# A nanobody against the helical face of a histidine kinase ATPase-like domain

Our target was a histidine kinase/HSP90-like ATPase domain-containing protein from Pseudomonadota, and our binder was a nanobody of 114 residues. Every structure here was modeled, and every verdict on binding is a prediction read from a modeled interface, not a measurement; whether any of these designs really binds is unknown.

The target sequence: MRQELELVRAYLELMHMRMPDRLQFDLQADEAALALRCPPMTLLSLVENAVRHGIDPSEEGGRIDVHVRVQDGRCRAEVSDTGVGLQRAGDGPGTGLATLRERLQLVFGGDAKLNLAVLVPHGVRAELDFPAQASPA

The starting nanobody: QVQLVESGGGLVQAGGSLRLSCAASGSISGLGYVGWYRQAPGKQRELVAAIDPDGETNYADSVKGRFTLSRDNAKNTVYLQMNSLKPEDTAVYYCNVIADGLYWGQGTQVTVSS

Structure prediction before any mutation:
Amino acid sequence: MRQELELVRAYLELMHMRMPDRLQFDLQADEAALALRCPPMTLLSLVENAVRHGIDPSEEGGRIDVHVRVQDGRCRAEVSDTGVGLQRAGDGPGTGLATLRERLQLVFGGDAKLNLAVLVPHGVRAELDFPAQASPA
Amino acid sequence: QVQLVESGGGLVQAGGSLRLSCAASGSISGLGYVGWYRQAPGKQRELVAAIDPDGETNYADSVKGRFTLSRDNAKNTVYLQMNSLKPEDTAVYYCNVIADGLYWGQGTQVTVSS
């Protein structure tokens, strides 16, 4: 998880440099989450989705918040954006999230959940919930 | 394994120029996003220049107009051309790459004398 959060921070710093007036972000993670197993590119896939489909289409831009919590043997990672929200049918999350769901199935079997929700007045929340397992090395 | 090799640092007088290189070695299918950071003694590391997969470049206000990024796709190398250098540019310069993970170089020292 530590390496994945560093990856996400580096990506968001680059995106902020590209659009300094249109993108704000914050990352918060429980200390207990940092040593947990997280497949590479997992959080980045969610964050990249928020930038490309939420913030980039928004003339005003918005905010991305990344929160990682550990509770009851579960790791819960949440990526929220204040962008334009989910598009209608035909504009689904694209192949990036489908690939992420397949990777999660390979790593955690059926014991990982990825849920998307539309926010009010606009935006998306992506929530990933998986077993809290220590990183092997 | 991907390794990043920075080069081109050194000692230069104020107003001078240096060109830094960040070359990726190993099995990498393109560089993805590349960032140049610097860290002066007693300061936090700051992002000064970036290039995305499409070749779009962006710069911090402190270096805009003086620093230029370019990419050589044939060599998997990114260059940072630094012109009109100031003593305030003195730092260790690091590149990073966002590809199938996050990779950091070891850093190269740039020293600008007055």

Residues are numbered sequentially along each chain as shown, so the nanobody numbers follow no antibody scheme. The site lies mostly on target helices, with Q3, E6, L7, A10, Y11, E13, L14, M15, M17, R18, L44 and E48, plus P40 and M41 on a loop. It is a greasy strip with charged and polar residues among it. Each trial took the best design so far, the incumbent, and changed one or more nanobody residues. At the outset, the incumbent was the starting design.

**Trial 1.** The changes were Y33I+N58F+A99K. In the incumbent, Y33 in CDR1 lay against target Y11, L14 and M15, N58 in CDR2 sat on M17 and R18, and A99 in CDR3 only grazed M41. Benchmarked against the incumbent, the Y33I+N58F+A99K variant was predicted to rank far lower for binding, so all three changes were dropped. The model gave no trustworthy placement, and the trio could not be untangled. One possible factor is the loss of the tyrosine ring from a site containing Y11 and two greasy neighbors.

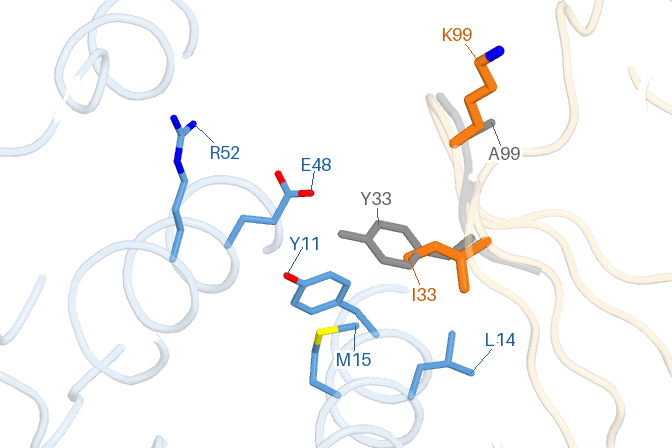
Close-up of Y33I and A99K, with the old side chains in gray, the new ones in orange and target residues Y11, L14, M15, E48 and R52 in blue. Here and below, any dashes link polar atoms that lie close in one sampled model; only those that persist from model to model count as bonds in the text.

**Trial 2.** Next came N58F alone. N58, in CDR2, rested on target M17 and R18. In comparison to the incumbent, the binder carrying N58F showed a predicted gain in affinity for the target, and F58 was carried forward. The new residue met the same M17 and R18, while nanobody A50 picked up L14. A likely reason is that an aromatic ring suits a methionine and the flat face of an arginine better than a small polar amide does.

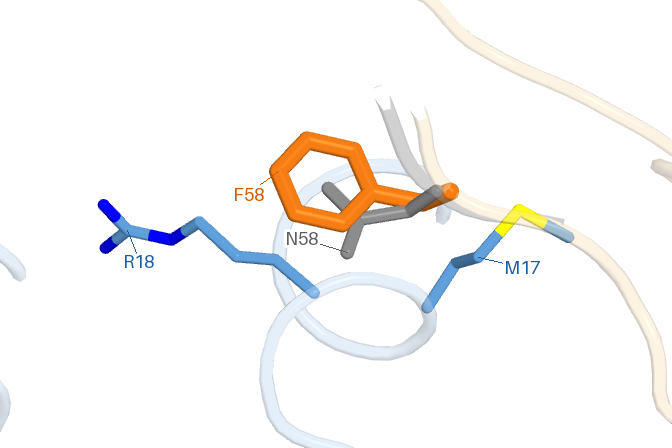
Close-up of N58F beside target residues M17 and R18.

**Trial 3.** The same CDR2 position was changed again, F58I, replacing the ring that now covered M17 and R18. Now, when it came to F58I, predicted binding to the target got much worse, and F58 stayed. No reliable pose came back, so there were no new contacts to read. Isoleucine is greasy but has no ring, which suggests that aromatic character mattered here, not just water-avoiding bulk.

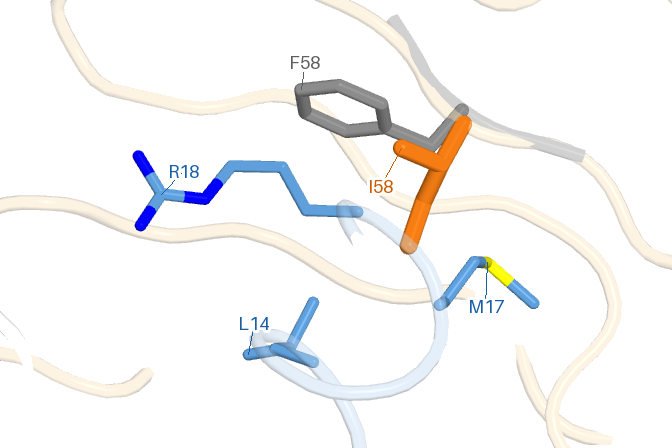
Close-up of F58I, the variant laid onto the earlier design's pose, with target residues L14, M17 and R18.

**Trial 4.** One residue along in CDR2, the change was Y59H. Y59 made only light contact with target M17. The interaction made by the Y59H variant was predicted to keep about the strength of the incumbent, and the change was not adopted. H59 touched M17 just as lightly. With so little resting on this side chain, swapping one ring for a smaller, more polar one probably had little to disturb.

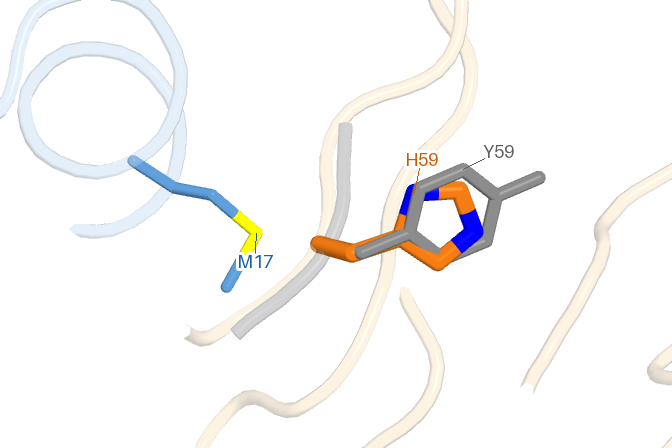
Close-up of Y59H with target residue M17.

**Trial 5.** Attention moved to CDR3 with L102V. L102 nestled against target E6, L7 and A10. The predicted effect of L102V on binding was severely detrimental, and L102 was kept. The modeled complex could not be placed with confidence. Valine is just as greasy but shorter, so the plausible reading is that it fills the space beside L7 and A10 less well.

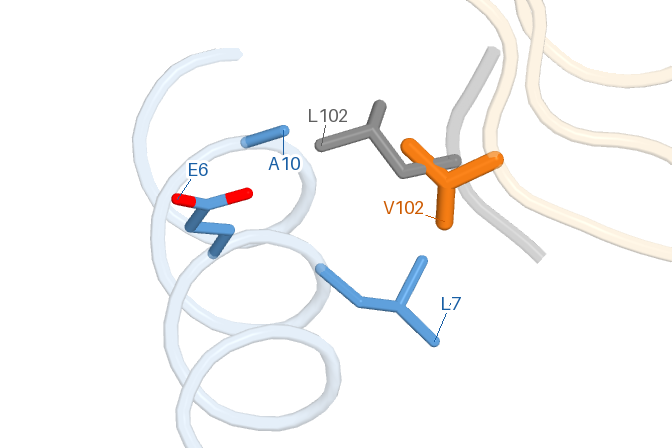
Close-up of L102V, the variant laid onto the earlier design's pose, with target residues E6, L7 and A10.

**Trial 6.** Back in CDR1, the change was Y33G, which strips away the side chain that lay on target Y11, L14 and M15. As long as Y33G was included, the binder was predicted to underperform the incumbent by a wide margin, so Y33 remained. Again the model settled on no dependable arrangement. Glycine offers neither a ring nor any greasy surface to cover those three residues, which likely accounts for the drop.

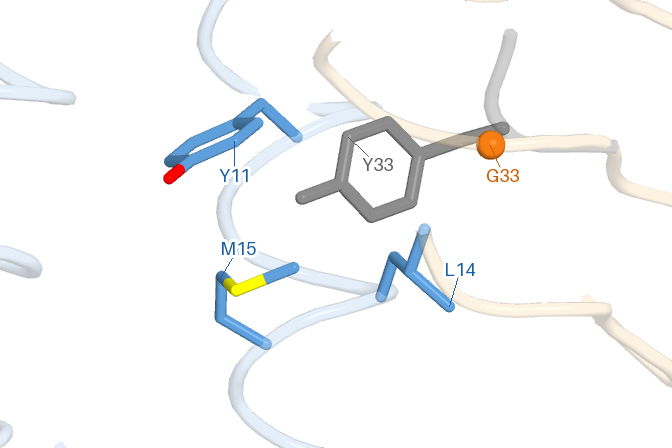
Close-up of Y33G with target residues Y11, L14 and M15.

**Trial 7.** F58S put a small polar residue where F58 covered target M17 and R18. Benchmarked against the incumbent, the F58S variant was predicted to rank lower for binding, a plain loss, and F58 was retained. S58 still reached M17 but let go of R18. Its small hydroxyl-bearing side chain probably cannot cover both residues as a ring does. The contacts do not explain why isoleucine fared worse still.

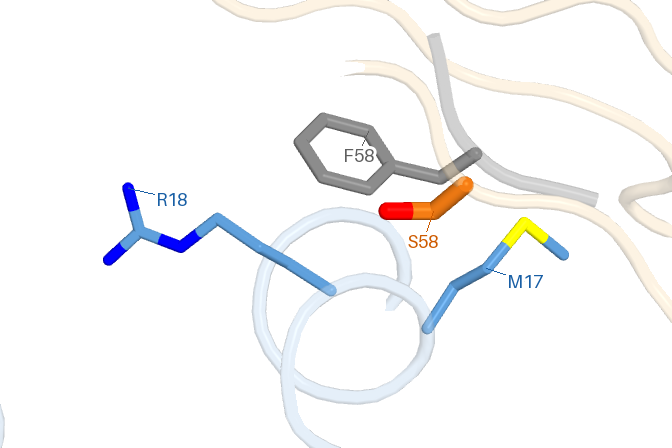
Close-up of F58S with target residues M17 and R18.

**Trial 8.** At L102, which sat against target E6, L7 and A10, the change was now L102F. In comparison to the incumbent, the binder carrying L102F showed a large predicted loss of affinity for the target, and the leucine stayed. There was no firm pose to inspect. Phenylalanine is greasy too, but larger and rigid, so it may simply be too big for this spot.

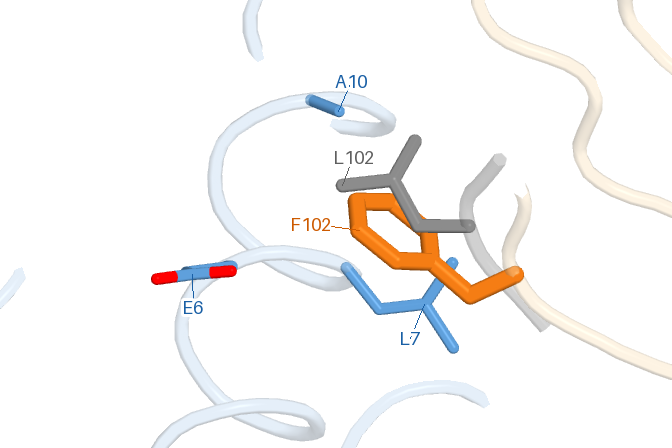
Close-up of L102F with target residues E6, L7 and A10.

**Trial 9.** I98V trimmed a CDR3 side chain that lay on target L7, A10 and Y11. Now, when it came to I98V, predicted binding to the target got worse, and I98 was kept. V98 held on to A10 and Y11 and reached L14, but lost L7. Elsewhere, Y33 gave up Y11 and A50 gave up L14. The smaller side chain probably left a less well-filled interface.

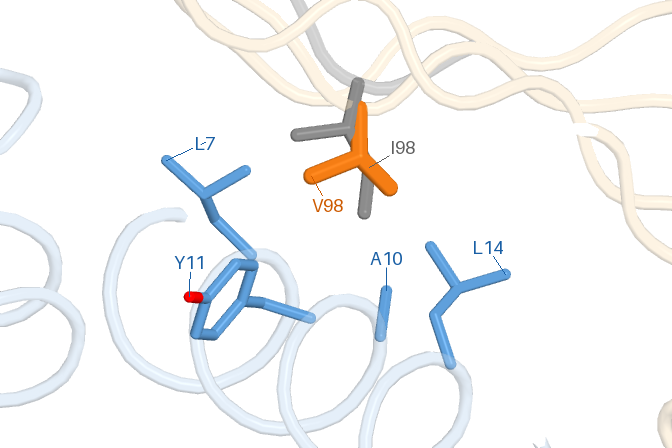
Close-up of I98V with target residues L7, A10, Y11 and L14.

**Trial 10.** F58Y kept the ring over target M17 and R18 and added a hydroxyl. The interaction made by the F58Y variant was predicted to keep about the strength of the incumbent, so F58 was left in place. Y58 met the same two residues. The shared aromatic ring likely does the work, with the extra hydroxyl making little difference.

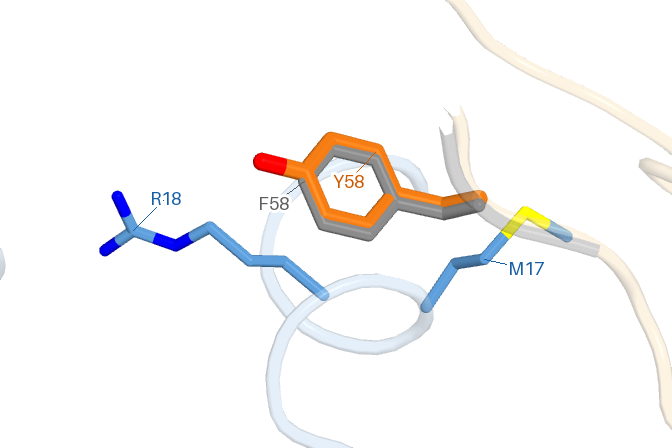
Close-up of F58Y with target residues M17 and R18.

**Trial 11.** Three changes came together: V34Y+D100E+G101I. V34 in CDR1 skimmed target L14; in CDR3, D100 brushed M41, and G101 brushed L7 and M41. The predicted effect of V34Y+D100E+G101I on binding was favorable, and all three were carried forward. Y34 still skimmed L14, E100 lightly met L7, P40 and M41, and I101 lightly met Q3 and L7. Nanobody L31 gained Y11 and L44, while Y33 lost Y11. The added greasy contact from L31 may have helped, but no single change can claim the credit.

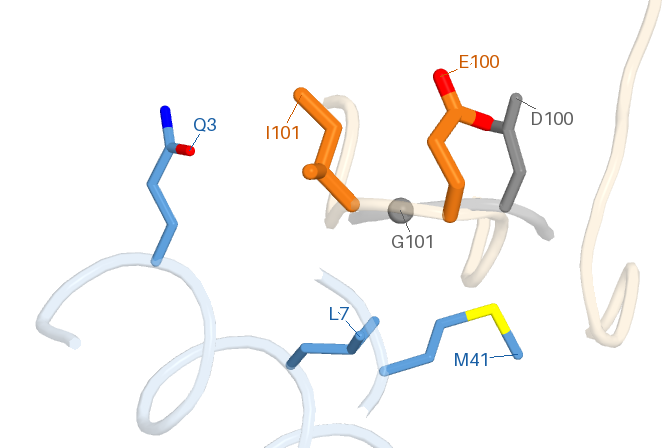
Close-up of G101I and D100E with target residues Q3, L7 and M41.

**Trial 12.** L102F was tried again, now on the new incumbent, where L102 still rested on target E6, L7 and A10. As long as L102F was included, the binder was predicted to underperform the incumbent by a wide margin, and L102 survived once more. No credible pose emerged. The altered neighbors in CDR3 had evidently not made room for the larger ring, at least in the model.

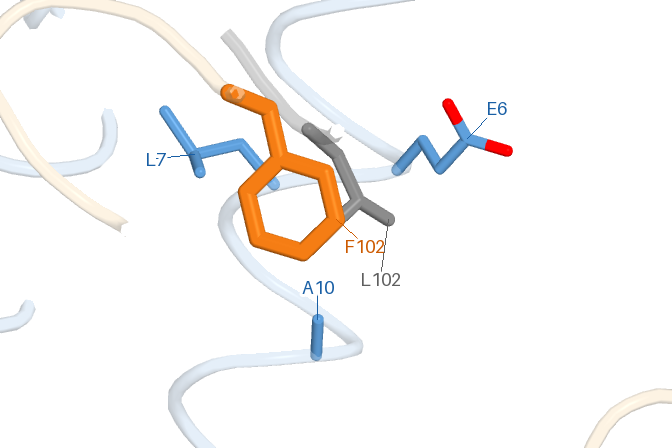
Close-up of L102F, on the later design, with target residues E6, L7 and A10.

**Trial 13.** The next set was A50L+I101F+L102M. A50 in CDR2 touched target L14, I101 lightly met Q3 and L7, and L102 covered E6, L7 and A10. Benchmarked against the incumbent, the A50L+I101F+L102M variant was predicted to rank far lower for binding, and none of it was kept. The pose was not dependable. Extra bulk at 50 and 101 may have crowded the interface, and L102 had tolerated no earlier replacement, but the three effects cannot be separated.

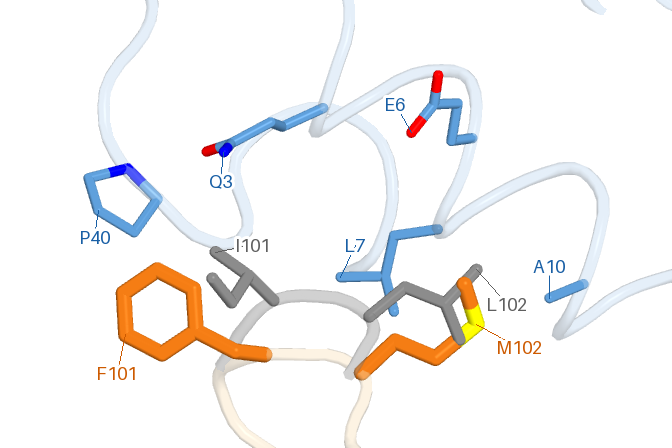
Close-up of L102M and I101F with target residues Q3, E6, L7, A10 and P40.

**Trial 14.** I98H replaced a greasy CDR3 side chain, seated on target L7, A10 and Y11, with a polar aromatic one. In comparison to the incumbent, the binder carrying I98H showed a predicted gain in affinity for the target, and H98 was carried forward. It met the same L7, A10 and Y11, so the contacts alone do not explain the gain. One possibility is that histidine's ring pairs well with the ring of Y11.

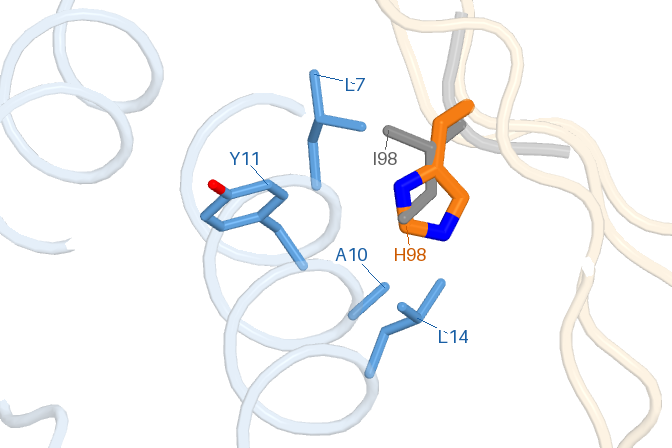
Close-up of I98H with target residues L7, A10, Y11 and L14.

**Trial 15.** Y33L returned to CDR1, where Y33 now lay on target L14 and M15. Now, when it came to Y33L, predicted binding to the target got much worse, and the tyrosine stayed. The model could not place the variant reliably. Leucine is greasy but lacks both ring and hydroxyl, so grease alone seems not to be enough here.

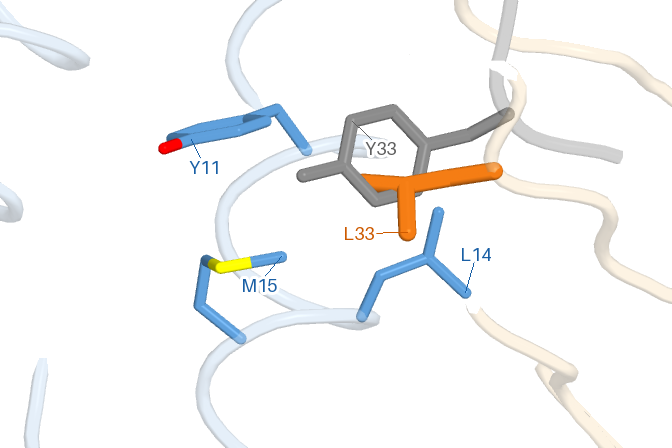
Close-up of Y33L with target residues Y11, L14 and M15.

**Trial 16.** The set was F58Y+A99S+I101G. F58 now covered target L14 and R18, A99 grazed L7 and M41, and I101 sat on Q3. The interaction made by the F58Y+A99S+I101G variant was predicted to lose a great deal of strength against the incumbent, and all three were dropped. No sound pose resulted. F58Y had been neutral alone on an earlier incumbent, so suspicion falls more on the others; I101G removes the side chain that met Q3. That remains unproven.

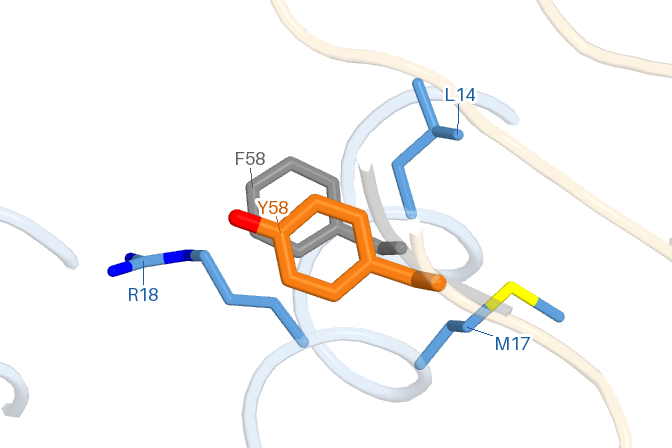
Close-up of F58Y with target residues L14, M17 and R18.

**Trial 17.** F58Y appeared again, in F58Y+Y59W+A99M. F58 lay on target L14 and R18, Y59 lightly touched M17, and A99 grazed L7 and M41. The predicted effect of F58Y+Y59W+A99M on binding was severely detrimental, and the incumbent stood. There was no trustworthy pose. Tryptophan and methionine are both bulkier than what they replaced and may have crowded the interface, though nothing here isolates either one.

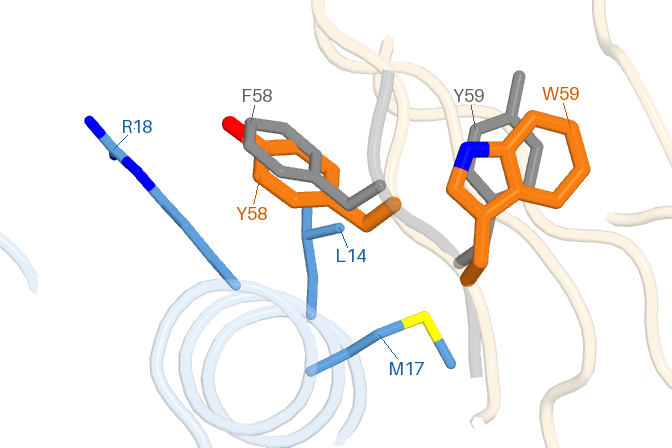
Close-up of F58Y and Y59W with target residues L14, M17 and R18.

**Trial 18.** The changes were H98L+E100L+I101S, all in CDR3. H98 sat on target L7, A10 and Y11, E100 skimmed L7, P40 and M41, and I101 rested on Q3. As long as H98L+E100L+I101S was included, the binder was predicted to underperform the incumbent, a plain loss, and the set was discarded. L98 added L14 and L100 settled on M41, but S101 only brushed Q3 and L7. L31 traded E48 for M41, and F58 lost L14. The weaker hold on Q3 by a small polar serine may have contributed, but the changes cannot be told apart.

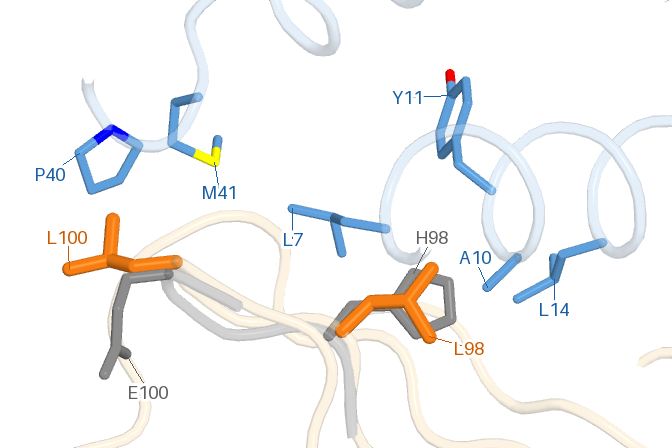
Close-up of H98L and E100L with target residues L7, A10, Y11, L14, P40 and M41.

The best design overall was therefore the incumbent set in trial 14, carrying V34Y, N58F, I98H, D100E and G101I. It was predicted to bind far better than the starting nanobody.

The final sequence: QVQLVESGGGLVQAGGSLRLSCAASGSISGLGYYGWYRQAPGKQRELVAAIDPDGETFYADSVKGRFTLSRDNAKNTVYLQMNSLKPEDTAVYYCNVHAEILYWGQGTQVTVSS

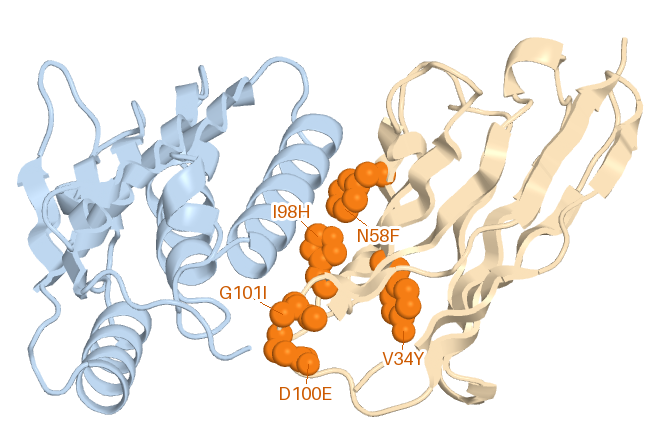
The whole final complex, with the target in pale blue, the binder in pale orange, and the side chains that differ from the start as orange spheres.

So what does this target want from a binder? The predictions favor a nanobody that lays rings and well-sized greasy side chains along the helical strip. At 33, they favor tyrosine facing L14 and M15: glycine and leucine each failed alone, and isoleucine failed in company. At 58, they favor an aromatic ring near M17 and R18. Phenylalanine beat asparagine and serine, isoleucine did badly, and tyrosine matched phenylalanine when tested alone.

Position 102 looks the most exacting. Leucine fits beside E6, L7 and A10, while valine and phenylalanine were both heavily penalized, and methionine went down as part of a set. At 98, histidine against L7, A10 and Y11 was preferred to isoleucine, which was preferred to valine; leucine was seen only in a losing combination. At 101, isoleucine on Q3 belongs to the best design, but it was never tested alone, and neither were Y34 and E100.

Position 59 tolerated histidine and seems to matter little, though tryptophan there came with a losing set. Some useful contacts were never put to the test: Y37's hydrogen bond to E13, L47 against E13, L14 and M17, and L31 against Y11, L44 and E48. Keeping them is the cautious choice. What the predictions warn against is trimming or enlarging L102, taking the ring from 33 or 58, and assuming that more greasy contact in CDR3 must mean stronger binding.